# Fitting a nanobody to thioredoxin

Target, a thioredoxin from Gammaproteobacteria: MTNQVIKLNDQNFESLNKKDAKLVVRLWAEWCAPCQMMSPIYEQVADNLADENIIMGELNIDDFPSVAAKLAVRSIPTVVVFKNGKEINRSVGMMPAPELQALILKD

Starting nanobody: QVQLVETGGGLVQPGGSLRLSCTASGFTFDDYNDYWVRQAPGKGLEWLSEIIADTGATSYADSVKGRFTISRDNAKNTLYLQMNSLQPDDTAVYFCAKFPSGVDLSKRQPDYWGQGTQVTVSS

In silico complex, binder last:
């Protein structure tokens, strides 16, 4: 379950964003209640999409503030979807699994 | 000073029903949503249901959709969770909570939680 979500850092964020796959990034922090509530939802969606060409990652903004700043994150949780190294979708706030899955699959 | 107090937990047989209540005191924030969350033994917190503060729209986790109903009585400042068709996997401590769906980093908005009420589903 939880091993489908990659823990991102400042090094692998850049390299994974170069791959021929969608990169999904959830920005979160330990102290953030809606982030904590979203974690199992995000894991469920990662499991649901495991056969897709999609990399599901999460980034702790306290551990890696430079990546959060680069993405101009002002609220958490935030989900950002990248394709071909470019941001194509973004959503702020905790959401249910069907809504999150739709965000990720949208072109 | 904000307090949330859950009541209505207890022991119930499989297939049974319970209604949980969460009474709030001192709470006046319009932008905070209402939540029910549970924690089964040895597991993390699981979001169950939400009422959006300004619209009153409700949503549910797939695991409880169709069995659980969230509602709110604003006159009594009380949040409810009607739980039907309970199964052993529903055994958990149930919490009500109030927090925004997204936390603005410039504000560091606090979240509020009750102390929890135990629900045990067992023969």
């Amino acid at each position: 379950m939880t091993n489908q979500v990659i823990k991102l850092n400042d090094q692998n964020f850049e390299s994974l964003n170069k791959k021929d796959a969608k990169l999904v990034v959830r920005l979160w922090a330990e102290w953030c209640a809606p982030c904590q509530m979203m974690s199992p939802i995000y894991e469920q969606v990662a499991d649901n999409l495991a056969d897709e060409n999609i990399i599901m990652g999460e980034l702790n903004i306290d551990d890696f503030p430079s990546v959060a700043a680069k993405l101009a994150v002002r609220s958490i949780p935030t989900v950002v979807v990248f394709k071909n190294g470019k941001e194509i979708n973004r959503s702020v706030g905790m959401m249910p699994a069907p809504e999150l899955q739709a965000l990720i699959l949208k072109d | 000073q904000v307090q949330l107090v859950e009541t209505g937990g207890g022991l119930v047989q499989p297939g049974g029903s319970l209604r949980l209540s969460c009474t709030a005191s001192g709470f006046t924030f319009d932008d905070y949503n209402d939540y029910w969350v549970r924690q089964a033994p040895g597991k993390g917190l699981e979001w169950l249901s939400e009422i959006i503060a300004d619209t009153g729209a409700t949503s549910y986790a797939d695991s409880v959709k169709g069995r659980f109903t969230i509602s709110r009585d604003n006159a009594k400042n009380t949040l409810y969770l009607q739980m039907n068709s309970l199964q052993p996997d529903d055994t958990a401590v149930y919490f009500c909570a109030k927090f925004p769906s997204g936390v603005d980093l410039s504000k560091r908005q606090p979240d509020y939680w009750g102390q929890g009420t135990q629900v045990t589903v067992s023969s």

The site is a largely nonpolar surface around the target's Trp31, Pro34 and Met37, bordered by its loops carrying Ile76 and Met94. The nanobody's third binding loop, CDR3, lies across this surface, while framework residues Val37, Leu45 and Trp113 gather around target Met37.

Numbering is sequential along each chain, not by an antibody scheme, and residues belong to the binder unless assigned to the target. Every structure and outcome here is a model's prediction, not a laboratory measurement. Each mutant is made from and compared with the reference, the best design so far, which changes only when a mutant beats it.

## 1. Y35R

Tyr35 in CDR1 rests against target Met94. Is Y35R harmful or helpful to predicted binding?

Very harmful, apparently. The mutant cannot be placed on the target with confidence. A charged arginine is probably a poor neighbour for the nonpolar methionine.

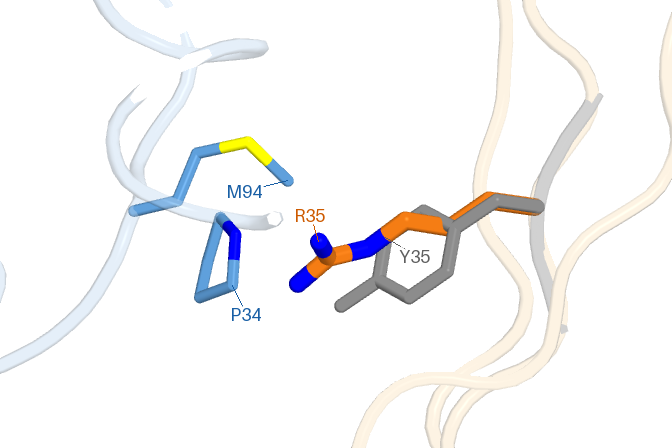
Y35R near target Pro34 and Met94, laid on the reference pose, with the old side chain gray, the new one orange and target residues blue. Dashes in these pictures mark polar contacts in a single prediction; the text counts only contacts that most of the models share.

## 2. S101G and G102Y

In CDR3, Ser101 makes a backbone hydrogen bond with target Met94, and Gly102 grazes the target's Pro34, Ile76, Pro77 and Gly93. Do S101G and G102Y raise, lower or preserve binding?

They lower it, the model predicts. Gly101 keeps the hydrogen bond and Tyr102 reaches target Val92, but Phe99 and Asp111 both lose target Ala33. Making room for the ring may displace the loop, though a more flexible position 101 could contribute.

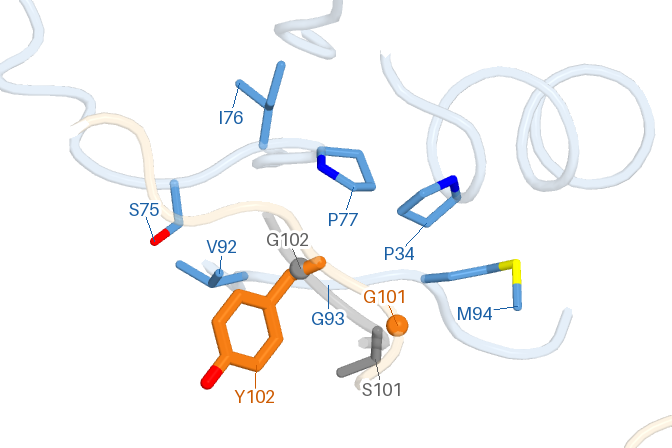
S101G and G102Y near target Pro34, Val92 and Met94.

## 3. L105W and R108K

In CDR3, Leu105 nestles among the target's Trp31, Ile61, Val73, Arg74 and Ile76 and shares a backbone hydrogen bond with that arginine. Arg108 leans on target Trp31. Do L105W and R108K strengthen or weaken the complex?

They greatly weaken the modelled complex, leaving no reliable pose. Tryptophan may overfill the leucine's niche, and lysine lacks arginine's flat group for lying against a ring.

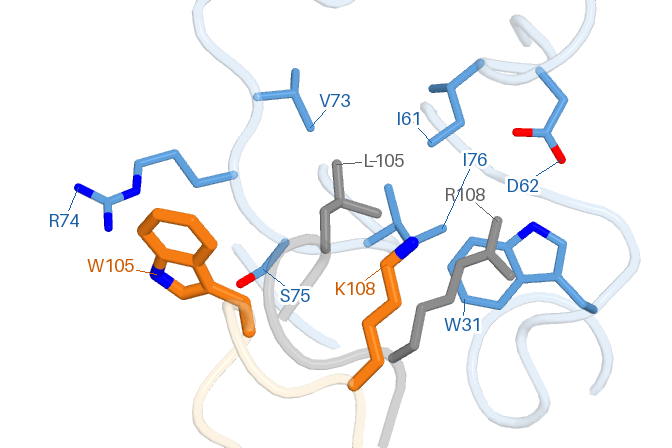
L105W and R108K laid on the reference pose, near target Trp31, Ile61 and Arg74.

## 4. F99Y, R108I and D111W

Phe99 in CDR3 covers the target's Ala33, Pro34 and Met37, while Arg108 meets target Trp31 and Asp111 meets target Ala33. Do F99Y, R108I and D111W make the binder stickier?

No, it is predicted to be far less sticky, with no dependable placement. Three contacts along one stretch of the target change at once, so no single replacement can be blamed.

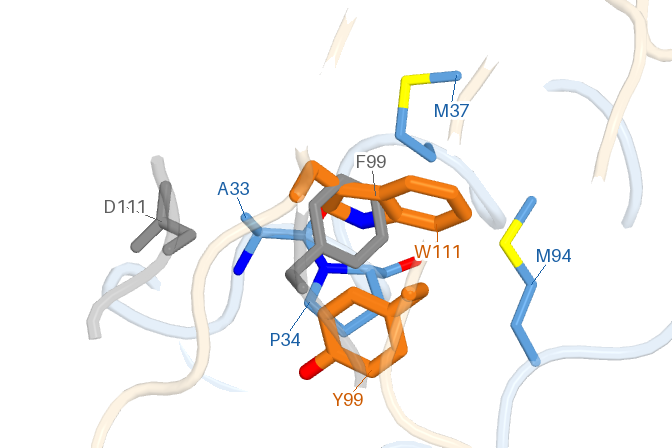
F99Y and D111W near target Ala33, Pro34 and Met37.

## 5. F99V and D111M

Phe99 and Asp111 both touch target Ala33, and the ring extends over target Pro34 and Met37. Is binding enhanced by F99V with D111M?

No, predicted binding is sharply diminished, and the pose becomes uncertain. Valine is probably too short to span this patch, although the methionine's effect cannot be separated out.

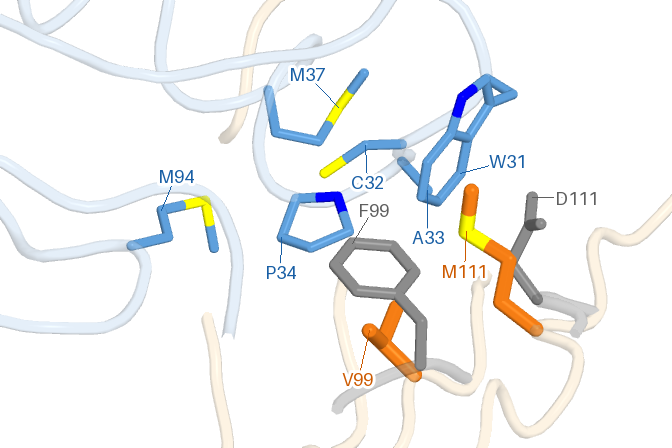
F99V and D111M laid on the reference pose, near target Ala33, Pro34 and Met37.

## 6. I52L, S101P and D111N

Ile52 in CDR2 has no lasting target contact, Ser101 bonds to the backbone of target Met94, and Asp111 touches target Ala33. Are I52L, S101P and D111N harmful or helpful?

Very harmful, according to the model, which settles on no clear complex. Proline restricts the backbone and lacks an amide hydrogen, so it may distort CDR3, but the other replacements could also matter.

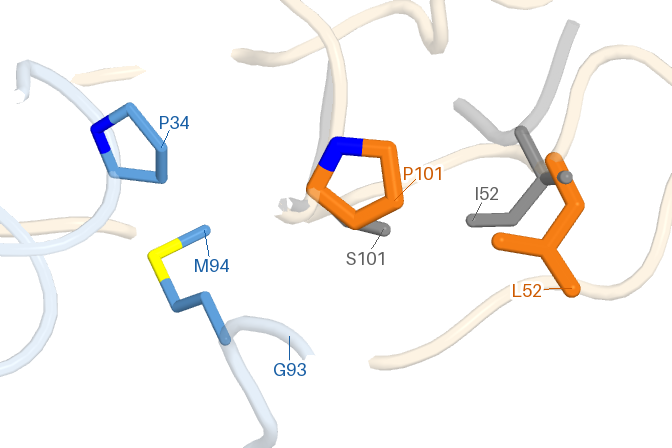
S101P and I52L with target Pro34, Gly93 and Met94.

## 7. Y35I, V103A and D104I

Tyr35 contacts target Met94. In CDR3, Val103 sits against target Trp31 and Pro34 and pairs its backbone with target Ile76, while Asp104 skims target Arg74 and Ser75. Do Y35I, V103A and D104I raise, lower or preserve binding?

They lower predicted binding steeply, and no trustworthy pose remains. One plausible contributor is alanine leaving a gap in the middle of the interface.

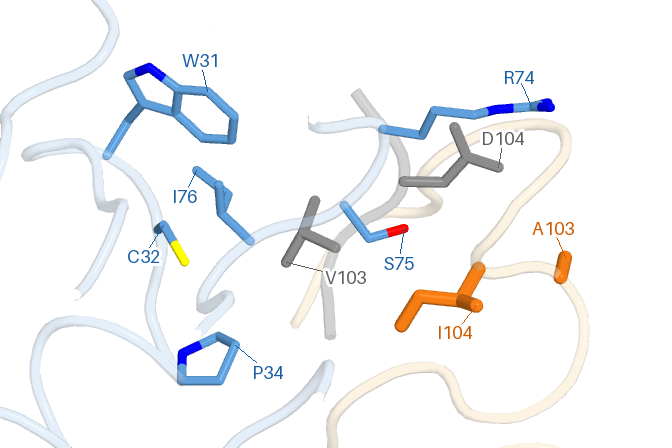
V103A and D104I laid on the reference pose, near target Trp31, Pro34 and Ser75.

## 8. F99H, G102W and L105W

Phe99 covers the patch around target Pro34, Gly102 only brushes the surface, and Leu105 fills the niche by target Ile61. Do F99H, G102W and L105W strengthen or weaken the complex?

They weaken the computed complex and shift its pose. His99 meets the target's Trp31, Cys32 and Pro34 and hydrogen-bonds to its Ile76 backbone. Trp102 lies on target Arg74, and Trp105 retains only target Ile61. Glu50 gains a hydrogen bond to target Met94, but the backbone bonds from positions 101 and 105 disappear. The large rings probably cannot fit the original arrangement.

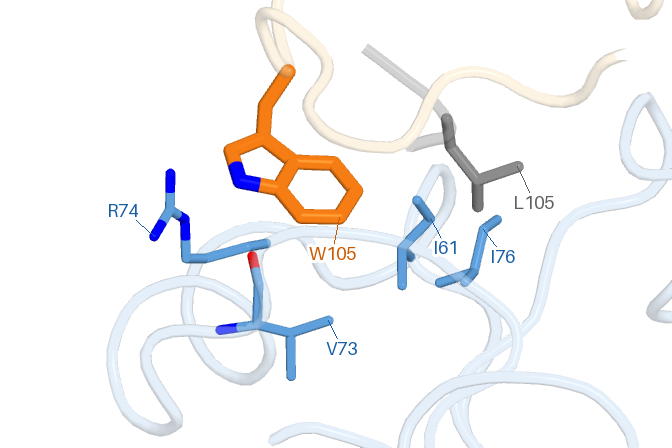
L105W near target Ile61, Val73 and Ile76, with the reference laid on the mutant's pose.

## 9. L105W

Leu105 occupies the niche lined by the target's Trp31, Ile61, Val73 and Ile76. Does L105W alone make the binder stickier?

No, it is much less sticky in the prediction and has no convincing pose. This isolates the tryptophan and suggests that the niche has a size limit. Its companions in mutant 8 may have softened the loss by allowing another orientation.

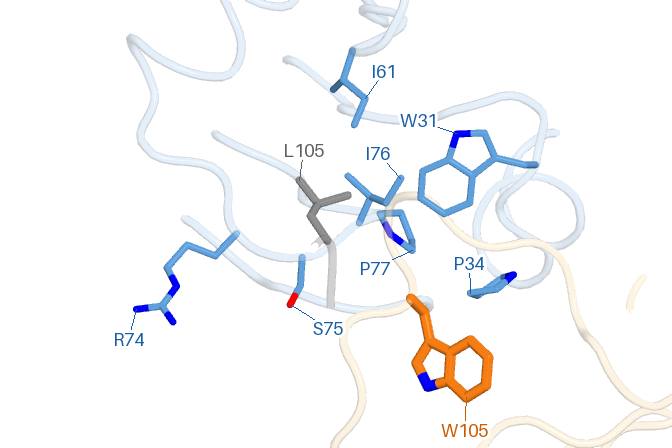
L105W laid on the reference pose, near target Trp31, Ile61 and Ile76.

## 10. S106E

Ser106 in CDR3 makes no consistent contact with the target. Is binding enhanced by S106E?

Yes, predicted binding is enhanced, and this mutant becomes the reference. Glu106 has no regular target partner either, and framework Trp47 loses its contact with target Met94. The contacts do not explain the gain.

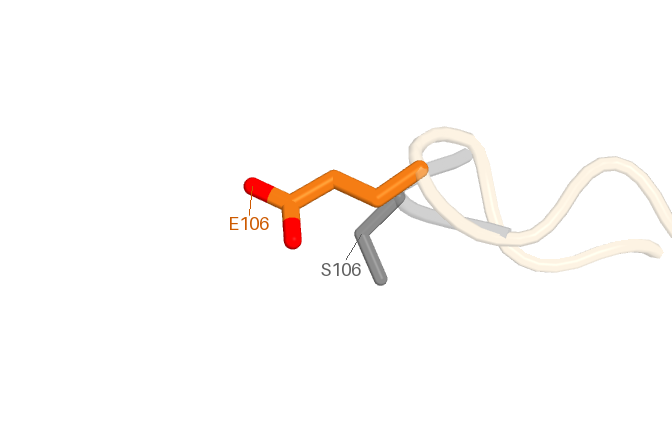
S106E, with no target residue close enough to be drawn.

## 11. V103Q

Val103 presses against target Trp31 and Pro34 while its backbone bonds to target Ile76. Is V103Q harmful or helpful to predicted binding?

Severely harmful, it appears, with no credible placement for the mutant. Glutamine probably pushes a polar amide into a snug nonpolar spot, where it gives up water without finding new hydrogen-bond partners.

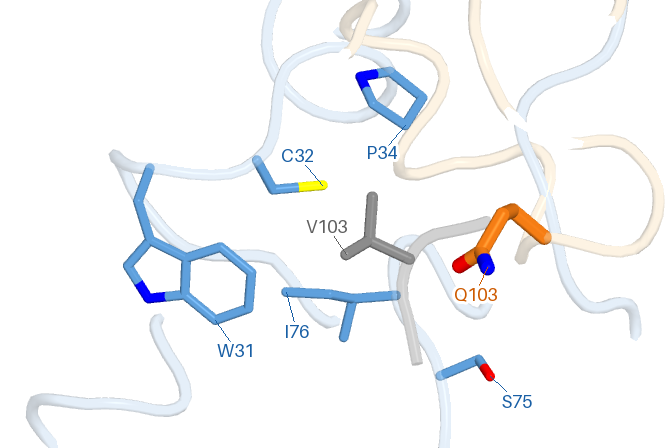
V103Q laid on the reference pose, near target Trp31, Pro34 and Ile76.

## 12. P100L and D111L

Near the two ends of CDR3, Pro100 grazes target Pro34 and Asp111 touches target Ala33. Do P100L and D111L raise, lower or preserve binding?

They lower it greatly in the model, and the pose is unresolved. Proline's rigid ring may help shape the loop despite touching little, although D111L could equally be responsible.

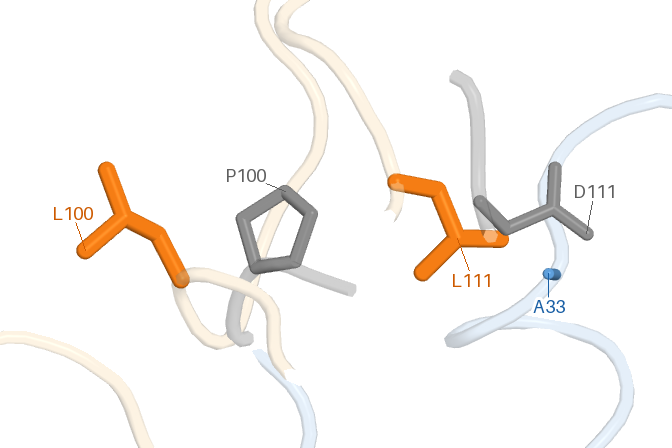
P100L and D111L with target Ala33.

## 13. V103I and L105I

Val103 and Leu105 both touch target Trp31, and their backbones bond to target Ile76 and Arg74, respectively. Do V103I and L105I strengthen or weaken the complex?

They strengthen the predicted complex, and both join S106E in the reference. The two backbone bonds survive, and Ile103 still meets target Trp31 and Pro34. Ile105 stays in its niche but releases target Trp31, while Phe99 loses target Met37. These modest changes in shape may improve the fit, and isoleucine's branching near the backbone suits an extended chain. Neither replacement can take sole credit.

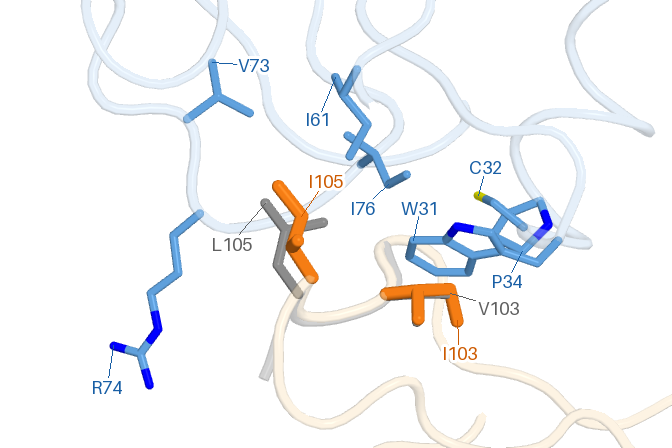
V103I and L105I near target Trp31, Pro34, Ile61 and Ile76.

## 14. F29D and F99W

Phe29 in CDR1 has no stable target contact, and Phe99 now touches target Ala33 and Pro34. Do F29D and F99W make the binder stickier?

No, the model finds it far less sticky and cannot position it reliably. A phenylalanine at this point in CDR1 usually tucks into the nanobody's own core, so a charge there may disturb the fold. The pair says little about tryptophan alone.

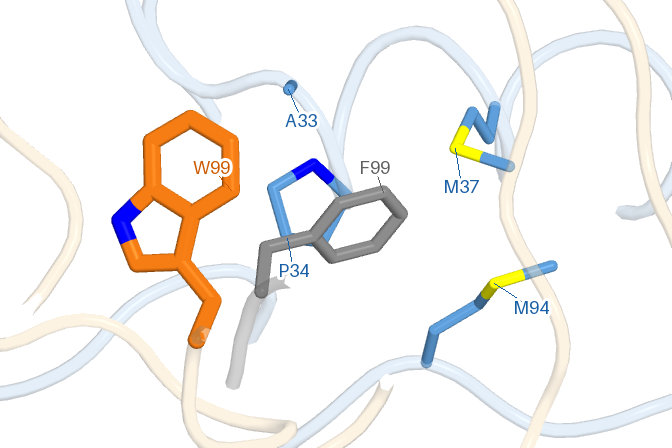
F99W near target Ala33, Pro34 and Met37.

## 15. Y35V, F99W and D111S

Tyr35 rests on target Met94, Phe99 on target Ala33 and Pro34, and Asp111 on target Ala33. Is binding enhanced by Y35V, F99W and D111S?

Yes, computed binding is enhanced, and all three enter the reference. Trp99 spans the target's Ala33, Pro34 and Met37, while Val35 has no lasting contact and Ser111 only skims the surface. Binder Arg108 gains a salt bridge to target Asp62, and the binder's own Asp62 meets target Pro98, although Ser101 loses its backbone bond. The smaller residues at 35 and 111 may make room for the broader ring.

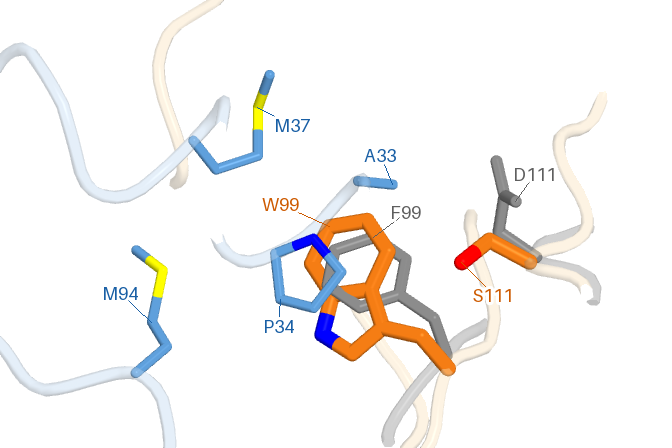
F99W and D111S near target Ala33, Pro34 and Met37.

## 16. W99F

Trp99 lies across the target's helical Ala33, Pro34 and Met37. Is restoring phenylalanine with W99F harmful or helpful?

Very harmful, by prediction. Phe99 keeps target Pro34 and Met37 but not Ala33, and binder Asp62 parts from target Pro98. This single replacement shows that tryptophan matters in the present setting, probably because its larger face fills space that phenylalanine leaves open.

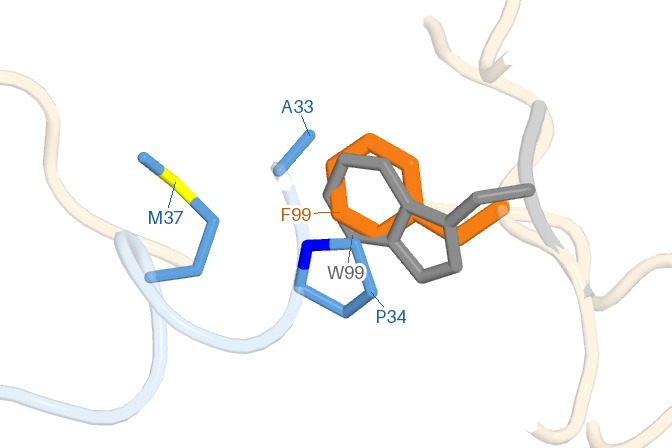
W99F near target Ala33, Pro34 and Met37.

## 17. W99Y, G102V and D104Y

Trp99 covers the helical patch. Gly102 lightly touches the target's Ser75, Ile76 and Val92, and Asp104 brushes the target's Trp31, Arg74 and Ser75. Do W99Y, G102V and D104Y raise, lower or preserve binding?

They are predicted to lower it drastically, with no well-defined pose. A smaller ring at 99 is a likely cost, as in mutant 16, and valine may crowd the close approach that glycine allows.

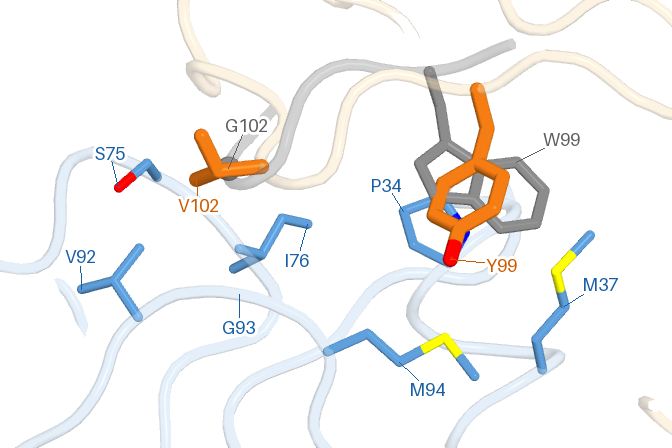
W99Y and G102V near target Pro34, Met37, Ile76 and Val92.

## 18. I105W and R108I

Ile105 fills the niche by target Ile61 and bonds to the backbone of target Arg74. Arg108 leans on target Trp31 and pairs with target Asp62. Do I105W and R108I strengthen or weaken the complex?

They weaken the modelled complex severely, leaving its geometry in doubt. Tryptophan again seems too large for the niche, and isoleucine at 108 cannot form a salt bridge.

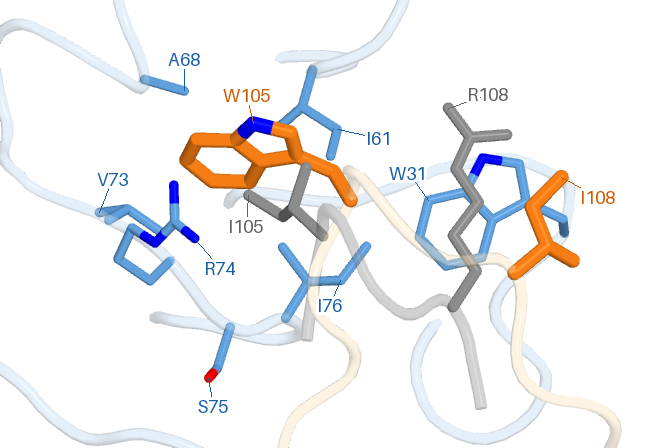
I105W and R108I near target Trp31, Ile61 and Val73.

## 19. E50D, G102A and I105L

Glu50 in CDR2 grazes target Met94, Gly102 skims target Ser75, Ile76 and Val92, and Ile105 sits in the niche by target Ile61. Do E50D, G102A and I105L make the binder stickier?

No, it is expected to be far less sticky. Asp50 has no regular contact, and Ala102 touches the target only lightly. Leu105 regains target Trp31 and Ser101 its bond to target Met94, but binder Asp62 loses target Pro98. These contacts do not readily explain so large a drop, though even a methyl group at 102 might alter how the loop sits.

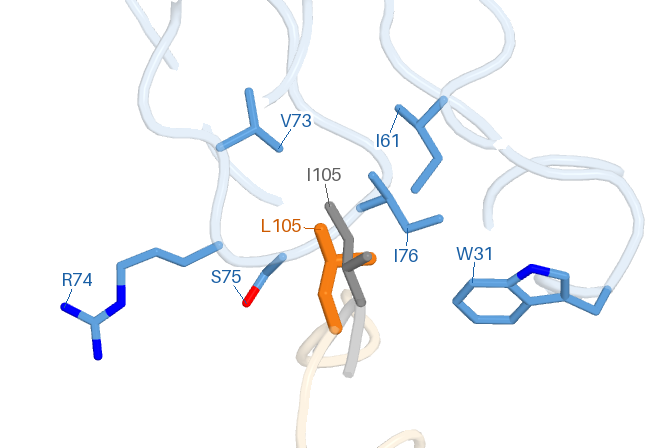
I105L near target Trp31, Ile61, Val73 and Ile76.

## What this target wants from a binder

The best design is mutant 15, which carries Y35V, F99W, V103I, L105I, S106E and D111S. It has a confidently modelled interface and is predicted to bind far better than the starting nanobody.

Its sequence: QVQLVETGGGLVQPGGSLRLSCTASGFTFDDYNDVWVRQAPGKGLEWLSEIIADTGATSYADSVKGRFTISRDNAKNTLYLQMNSLQPDDTAVYFCAKWPSGIDIEKRQPSYWGQGTQVTVSS

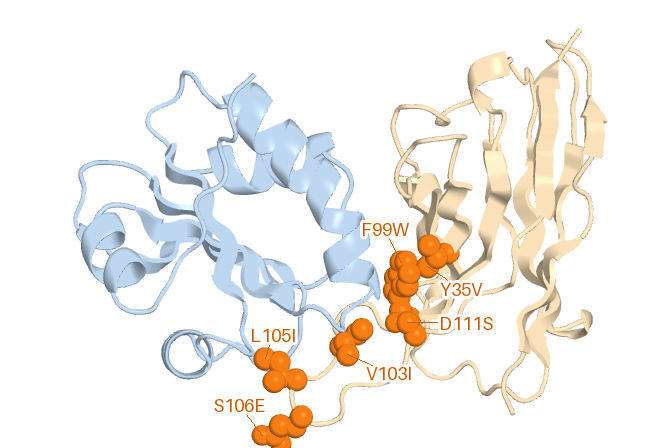
The whole final complex, with the target pale blue, the binder pale orange and side chains that differ from the start as orange spheres.

The predictions favor a CDR3 whose positions 103 and 105 pair with the backbone of target Ile76 and Arg74 and carry medium, branched, nonpolar side chains. Two isoleucines are the best combination tried. They also favor tryptophan at 99 over the target's Ala33, Pro34 and Met37, in company with small residues at 35 and 111, and arginine at 108 to meet target Trp31 and Asp62. Glutamate at 106 helps for no evident structural reason.

Around this core, Val37, Leu45 and Trp113 give target Met37 nonpolar cover. Trp47 meets target Met94 and Pro96, Ser59 also meets that proline, and binder Asp62 reaches target Pro98.

The predictions disfavor arginine at 35, glutamine at 103, tryptophan at 105 and a return to phenylalanine at 99. They also support keeping Phe29, Pro100, Ser101 and Gly102, though less firmly, since these are only ever replaced alongside other residues.